# Mutations in a minibinder against a Bacillota peptidase A2 domain

## Starting design

The starting design is an 80-residue minibinder that lays a strand and a helix against a peptidase A2 domain-containing protein from Bacillota. All structures and binding outcomes here are computed predictions, not measurements.

Target sequence: MKVEYRDELLFTTIEIVYKGEKKKINNIVIDTGASQTLLSQECVDDIGIKVGADDELVVSYGIGGKEHAFSKKVEEINIGTYKIKDCKLDFTSFQYEDINGLLGLDILVNGGYIVDLKDFQLYQKEL

Starting binder sequence: MIRLRERIGMSDLDPELIEVRLEVLEYISDEMPSEEDVIRYAEEILERIDDEVSEEEIELLLFLLRQAYRLAERRRRRRR

Co-folded model of the target and the binder:
Amino acid sequence: MKVEYRDELLFTTIEIVYKGEKKKINNIVIDTGASQTLLSQECVDDIGIKVGADDELVVSYGIGGKEHAFSKKVEEINIGTYKIKDCKLDFTSFQYEDINGLLGLDILVNGGYIVDLKDFQLYQKEL
Amino acid sequence: MIRLRERIGMSDLDPELIEVRLEVLEYISDEMPSEEDVIRYAEEILERIDDEVSEEEIELLLFLLRQAYRLAERRRRRRR
């Protein structure tokens, strides 16, 4: 799948499916320093993803300090042809500019992804 | 790297914080405030509660209120 190198960051696009609605989310940073994927709530509220009574609140502690998110089960997240069904994803607000999320090791490792920095591609390792 | 992560269910928040959230949600709906006004109003109500509530739960409440404000603001702008 396509990777865009700009502003000293690697960007890609993913897809979320929630209650039968599909949404592509661009400006996702490939972040091997992130243990968990984290997505913009603002990018998905139009398909009905918002905090609800059955959700969990998440507090994460890292070098940059404390972060808050809500964790919600969605039908699907698609990273190219790799589909993850019935998964919990973390959502928060990103206050700045054109970053809509971080694609973390939870997905990159489990999917066996290769980040090709020569040709700027993201793909799963062939079995 | 594994980060320390803590989880709390929405329904497991202190009952007084759940009530504060509901009151502030009504304020957002009724008054069209600024985000700063939402946080200030919530903090004023929090000063009146008797329960000793952890700083973590207060921060989670404020997070929820910022999210609710931003949703309301986007909906207001799209309809106007």

The binder's first strand pairs with a target strand, with binder L4, E6 and I8 making backbone hydrogen bonds to target Y61, V59 and L57. Binder M10 and L13, in the following loop, also rest on target L57. From the binder's third helix, L60, F63 and L64 cover a patch that includes target V51, L57, V59, H68 and F70. Farther along, binder Q67 hydrogen-bonds to target S93, and binder R74 and R78 form salt bridges with target D45.

Every mutation is in the binder. Each candidate is built on and compared with the current lead, initially the starting design.

## L60→F

With L60→F in place, the target is predicted to be engaged better than by the starting design. The helix leucine packs on target L57, V59 and H68, and phenylalanine keeps these contacts while adding V58. Binder F63 also gains target L57, although binder R7 loses some contacts. The broader ring probably covers this largely nonpolar surface more fully. This candidate becomes the current lead.

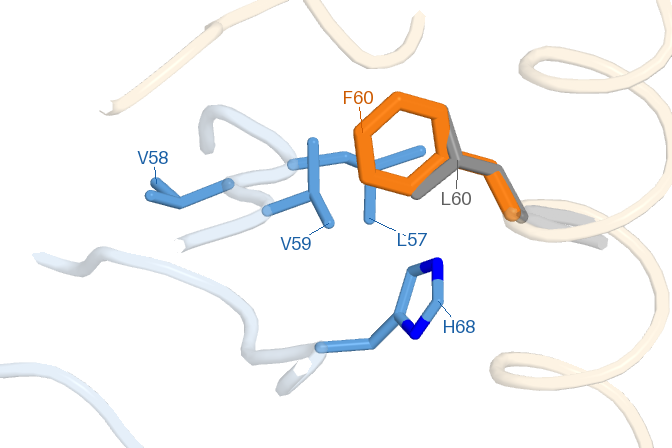
L60→F beside target L57, V58, V59 and H68, with the old side chain gray, the new one orange and target residues blue. The close-ups each come from a single predicted structure, whose polar contacts are dashed; some don't hold up in repeat predictions, and the text doesn't count them.

## I8→M/G9→K/E23→L

I8→M/G9→K/E23→L, when placed in the current lead, leaves predicted binding about where it was. Methionine keeps the strand's backbone bond to target L57 but loses isoleucine's packing there. Binder position 9 only grazes target D55 and E56 before and after, and position 23, in the first helix, has no lasting target contact. Binder S11 gains a backbone bond to target A53 while binder M10 loses some packing, so small effects may cancel. The mutations are not kept.

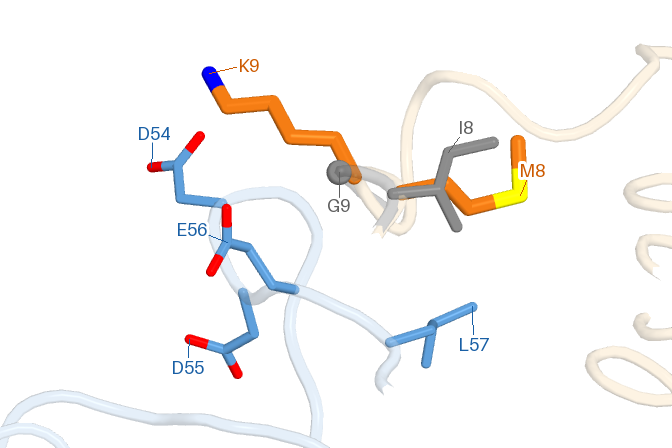
I8→M and G9→K with target D54, D55, E56 and L57.

## L64→F

For predicted binding, L64→F is strongly detrimental. The helix leucine packs on target V51 and L57, whereas the phenylalanine variant cannot be placed reliably on the target. A plausible inference is that this space fits leucine but cannot take a rigid ring. L64 stays.

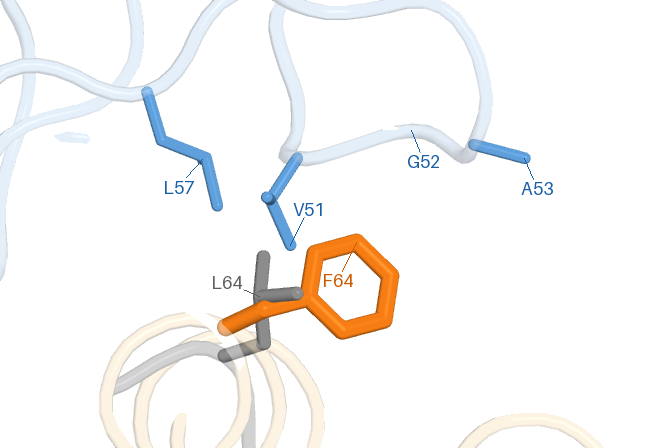
L64→F with target V51, G52, A53 and L57.

## R5→H/E6→D/E59→I

R5→H/E6→D/E59→I is predicted to bind far more loosely than the current lead. In the lead's strand, R5 packs on target Q36, hydrogen-bonds to target S60 and forms a salt bridge with target D90, while E6 bonds to target V59 and Y61. Binder E59, on the helix, pairs with target K66. The variant has no dependable bound model. Removing charged partners from both strand and helix could explain this, but no single mutation can be blamed, and all are dropped.

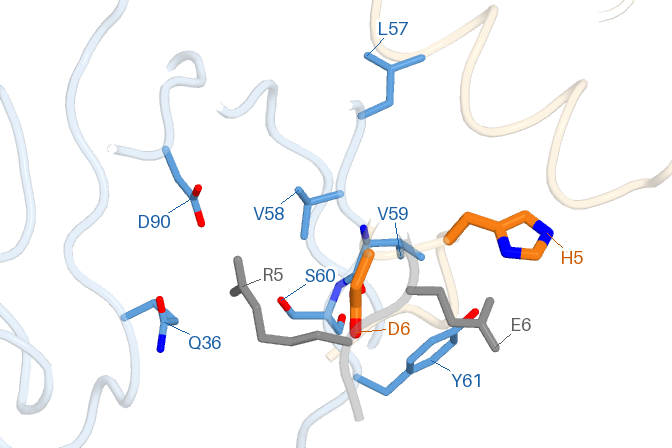
R5→H and E6→D, with the variant laid onto the earlier design's pose, near target Q36, V59, S60, Y61 and D90.

## R3→S

With R3→S, the modelled target is engaged about as well as by the current lead. This strand arginine only brushes target S35 and Y61, and serine makes similarly faint contact, now including S60. The long charged side chain appears to contribute little. The lead keeps R3.

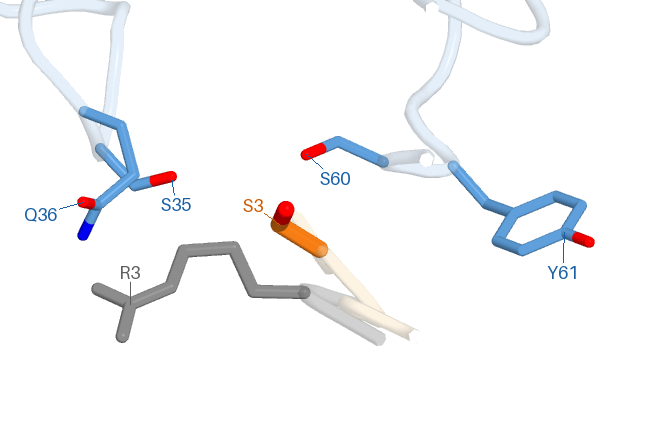
R3→S near target S35, Q36, S60 and Y61.

## M1→F

Placing M1→F in the current lead leaves expected binding essentially unchanged. Both side chains pack on target I63 from the binder's N-terminus, suggesting that either nonpolar group serves at this edge. The mutation is not adopted.

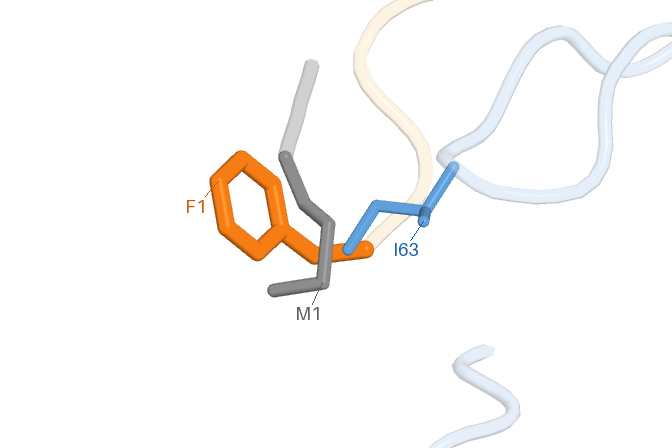
M1→F beside target I63.

## L4→R

In the prediction, L4→R is beneficial for binding. Leucine and arginine both pack on target Y61 and make a backbone bond to it, so the contacts do not explain the gain. Arginine can lay its charged end over an aromatic ring and may suit the acidic target, but these are conjectures. R4 joins F60 in the current lead.

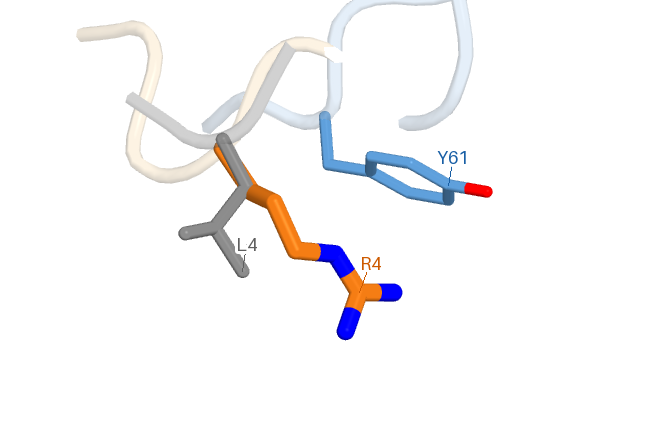
L4→R beside target Y61.

## R77→H

R77→H is probably indistinguishable from the current lead in predicted binding. Near the end of the binder's third helix, arginine forms a salt bridge with target E97, while histidine has no persistent contact. Such a peripheral ion pair may be worth little in competition with water. R77 remains.

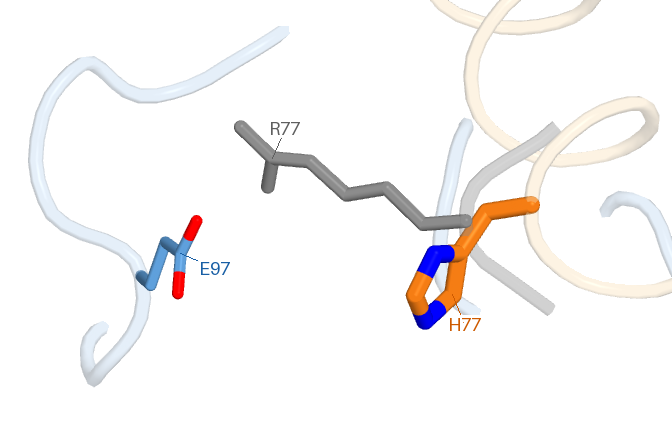
R77→H near target E97.

## L71→Y

With L71→Y, the target is predicted to be engaged less well than by the current lead. The helix leucine packs on target Q41, E42 and D45, while tyrosine lies against D45 and K50. Binder Q67 also loses its hydrogen bonds and packing with target Q41. Despite gains elsewhere, the bulkier ring seems to unsettle this stretch of helix. L71 is retained.

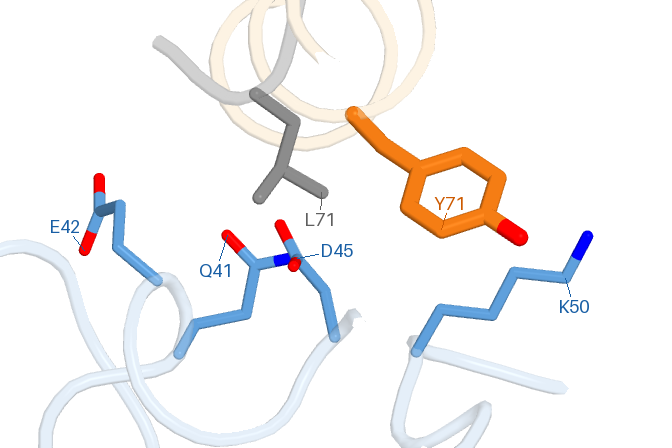
L71→Y with target Q41, E42, D45 and K50.

## R7→S

R7→S leaves computed binding roughly where it was. The strand arginine forms a salt bridge with target E56 and packs on target V58. Serine gives up the salt bridge but touches both residues, suggesting that the charge is dispensable. The current lead is unchanged.

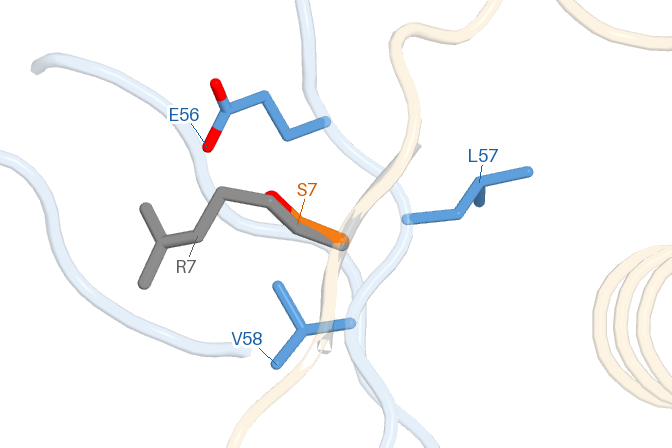
R7→S with target E56, L57 and V58.

## E59→D

For modelled binding, E59→D is neutral. The shorter aspartate still reaches from the helix to form a salt bridge with target K66, so either acid appears adequate. The lead keeps E59.

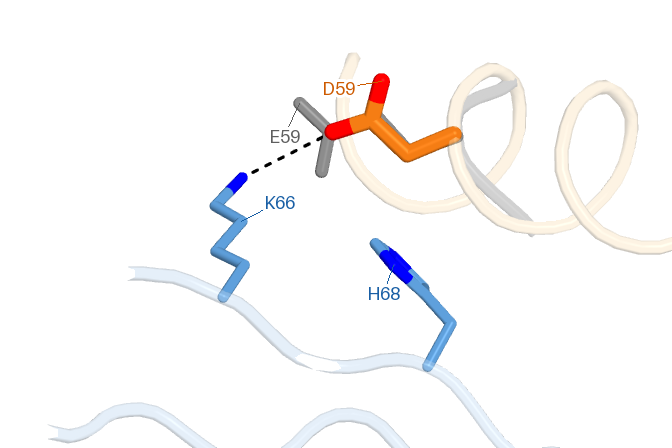
E59→D near target K66 and H68.

## Q67→L

The Q67→L candidate is expected to be much looser than the current lead. The helix glutamine hydrogen-bonds to target Q41 and S93. Leucine keeps only the backbone bond to Q41 and packs on target Q41, V51, F70 and T92. Meanwhile binder I8 loses its packing on target L57, and binder M10 its packing on target V51 and D55. In this background, the new nonpolar contacts apparently fail to offset the lost hydrogen bonds and looser loop. The mutation is not carried forward here.

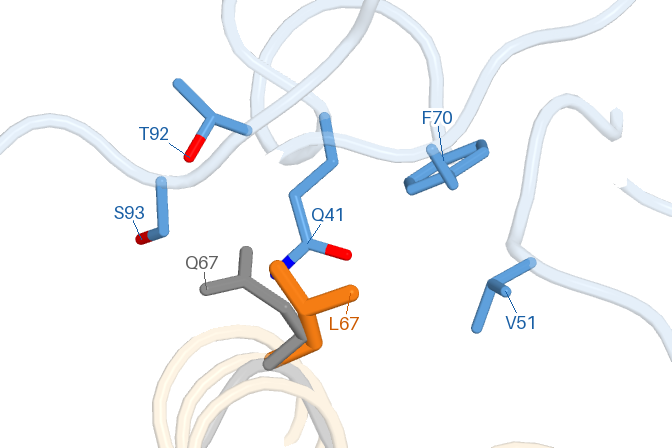
Q67→L with target Q41, V51, F70, T92 and S93.

## E6→F/G9→D/F60→W

With E6→F/G9→D/F60→W, predicted engagement of the target is far worse than for the current lead. Binder F6 keeps the backbone bond to target V59 and adds packing on it. Binder D9 brings a negative charge close to target E56, which glycine hardly touched. Binder W60 contacts the same target residues as F60, but binder F63 loses target L57 and binder M10 loses packing on target D55. Charge repulsion and crowding by tryptophan are both plausible, and this candidate cannot separate the mutations. None is kept.

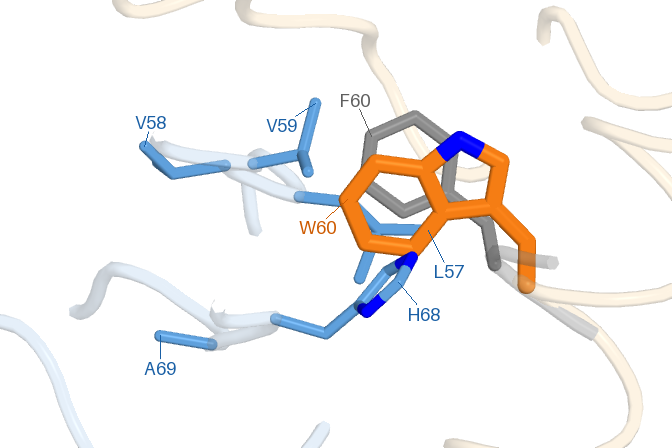
F60→W with target L57, V58, V59, H68 and A69.

## F60→S

Introducing F60→S shifts predicted binding sharply for the worse. Phenylalanine covers target L57, V58, V59 and H68, and with serine no convincing complex emerges. Since leucine also supports binding here, the likely requirement is a sizeable nonpolar side chain. F60 stays.

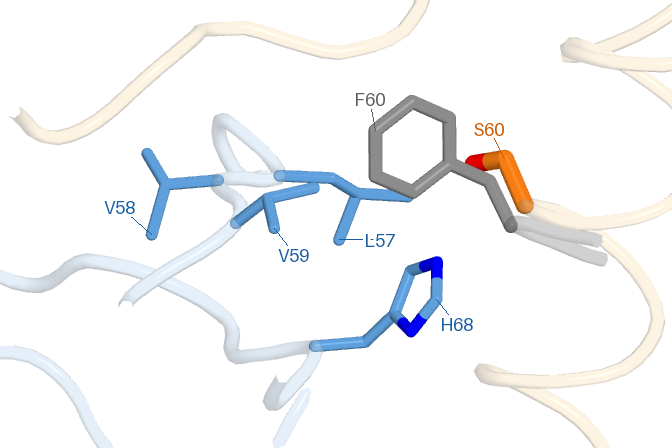
F60→S with target L57, V58, V59 and H68.

## M1→F/R3→F/L13→G

For expected binding, M1→F/R3→F/L13→G is highly detrimental. In the current lead, M1 skims the target around I63, R3 makes a backbone bond to target Y61, and L13 packs on target L57. The variant's position on the target is uncertain. M1→F alone was neutral in an earlier lead, which points toward the other mutations. Glycine would remove the packing of L13 and could loosen the loop, but R3→F may also contribute. The set is dropped.

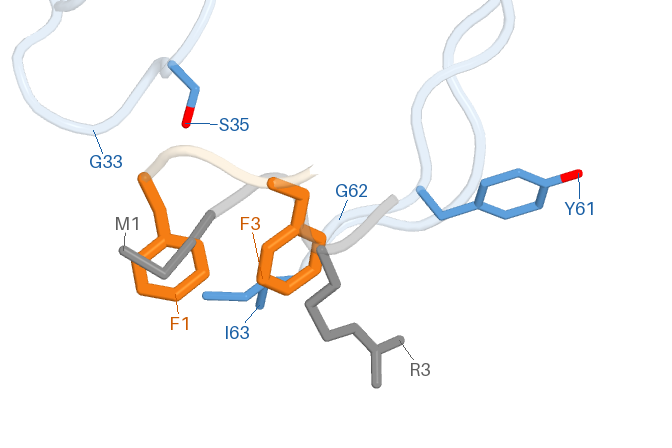
M1→F and R3→F, with the variant laid onto the earlier design's pose, near target G33, S35, Y61, G62 and I63.

## E6→N

E6→N probably matches the current lead in predicted binding. Asparagine loses glutamate's packing on target Y61 but keeps the backbone bond to target V59. Strand pairing seems to matter more here than the negative charge. E6 remains.

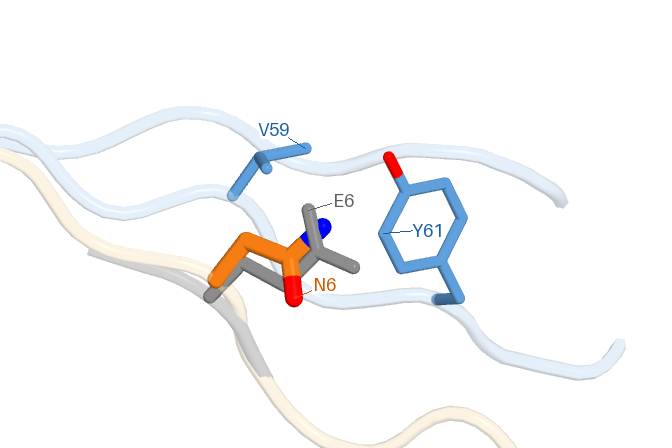
E6→N with target V59 and Y61.

## I8→M/M10→F/Q67→L

With I8→M/M10→F/Q67→L in place, the target is predicted to be engaged better than by the current lead. Binder M8 keeps the backbone bond to target L57 without isoleucine's packing. In the loop, F10 preserves methionine's packing on target V51, G52, A53 and L57 and its backbone bond to D55, though it no longer packs on D55. Binder L67 trades glutamine's side-chain hydrogen bonds for packing that spans target Q41, V51, F70, T92 and S93.

Q67→L alone was strongly unfavorable and cost binder M10 its contact with target V51. Here F10 and L67 both touch V51, so they may form a joint nonpolar cluster. Neither M10→F nor I8→M is tested alone, and the gain belongs to the combination, which is carried forward.

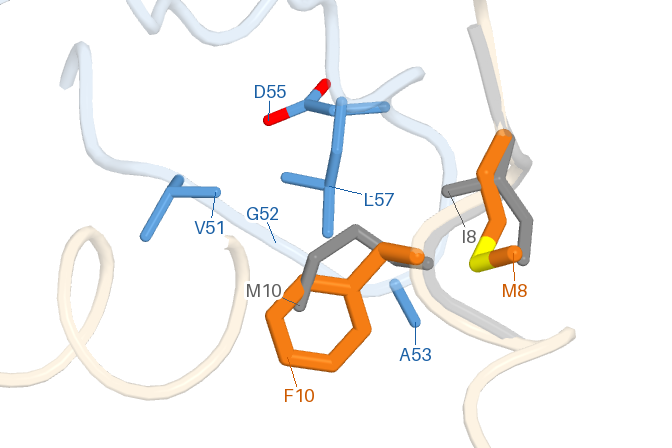
I8→M and M10→F with target V51, G52, A53, D55 and L57.

## Final design

The best design overall carries L4→R/I8→M/M10→F/L60→F/Q67→L. It is predicted to bind far better than the starting design, with a confidently modelled interface.

Final binder sequence: MIRRRERMGFSDLDPELIEVRLEVLEYISDEMPSEEDVIRYAEEILERIDDEVSEEEIEFLLFLLRLAYRLAERRRRRRR

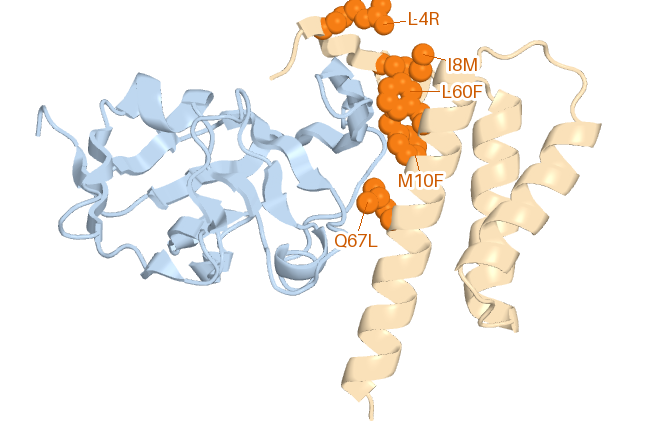
The final complex, with the target pale blue, the binder pale orange and side chains that differ from the start as orange spheres.

## What the target wants from a binder

The predictions favor a binder strand paired with target L57 to Y61, next to a loop and helix that cover the nonpolar surface around target V51, L57 and V59. On that strand they prefer arginine to leucine at binder position 4, beside target Y61. In the helix they favor phenylalanine at 60 and leucine at 64 and 71, with F63 resting on target H68 and A69. Binder position 67 depends on context: glutamine is preferred alongside I8 and M10, while leucine succeeds together with M8 and F10.

Binder positions 1, 3, 6, 7, 59 and 77 tolerate the single substitutions tried, and the salt bridges from 7 and 77 appear optional. The predictions argue against a small polar residue at 60, phenylalanine at 64 and tyrosine at 71. More tentatively, because these were changed only in groups, they favor keeping binder R5 near target D90, an acid facing target K66 and binder L13 on target L57, and avoiding tryptophan at binder position 60 or a negative charge beside target E56.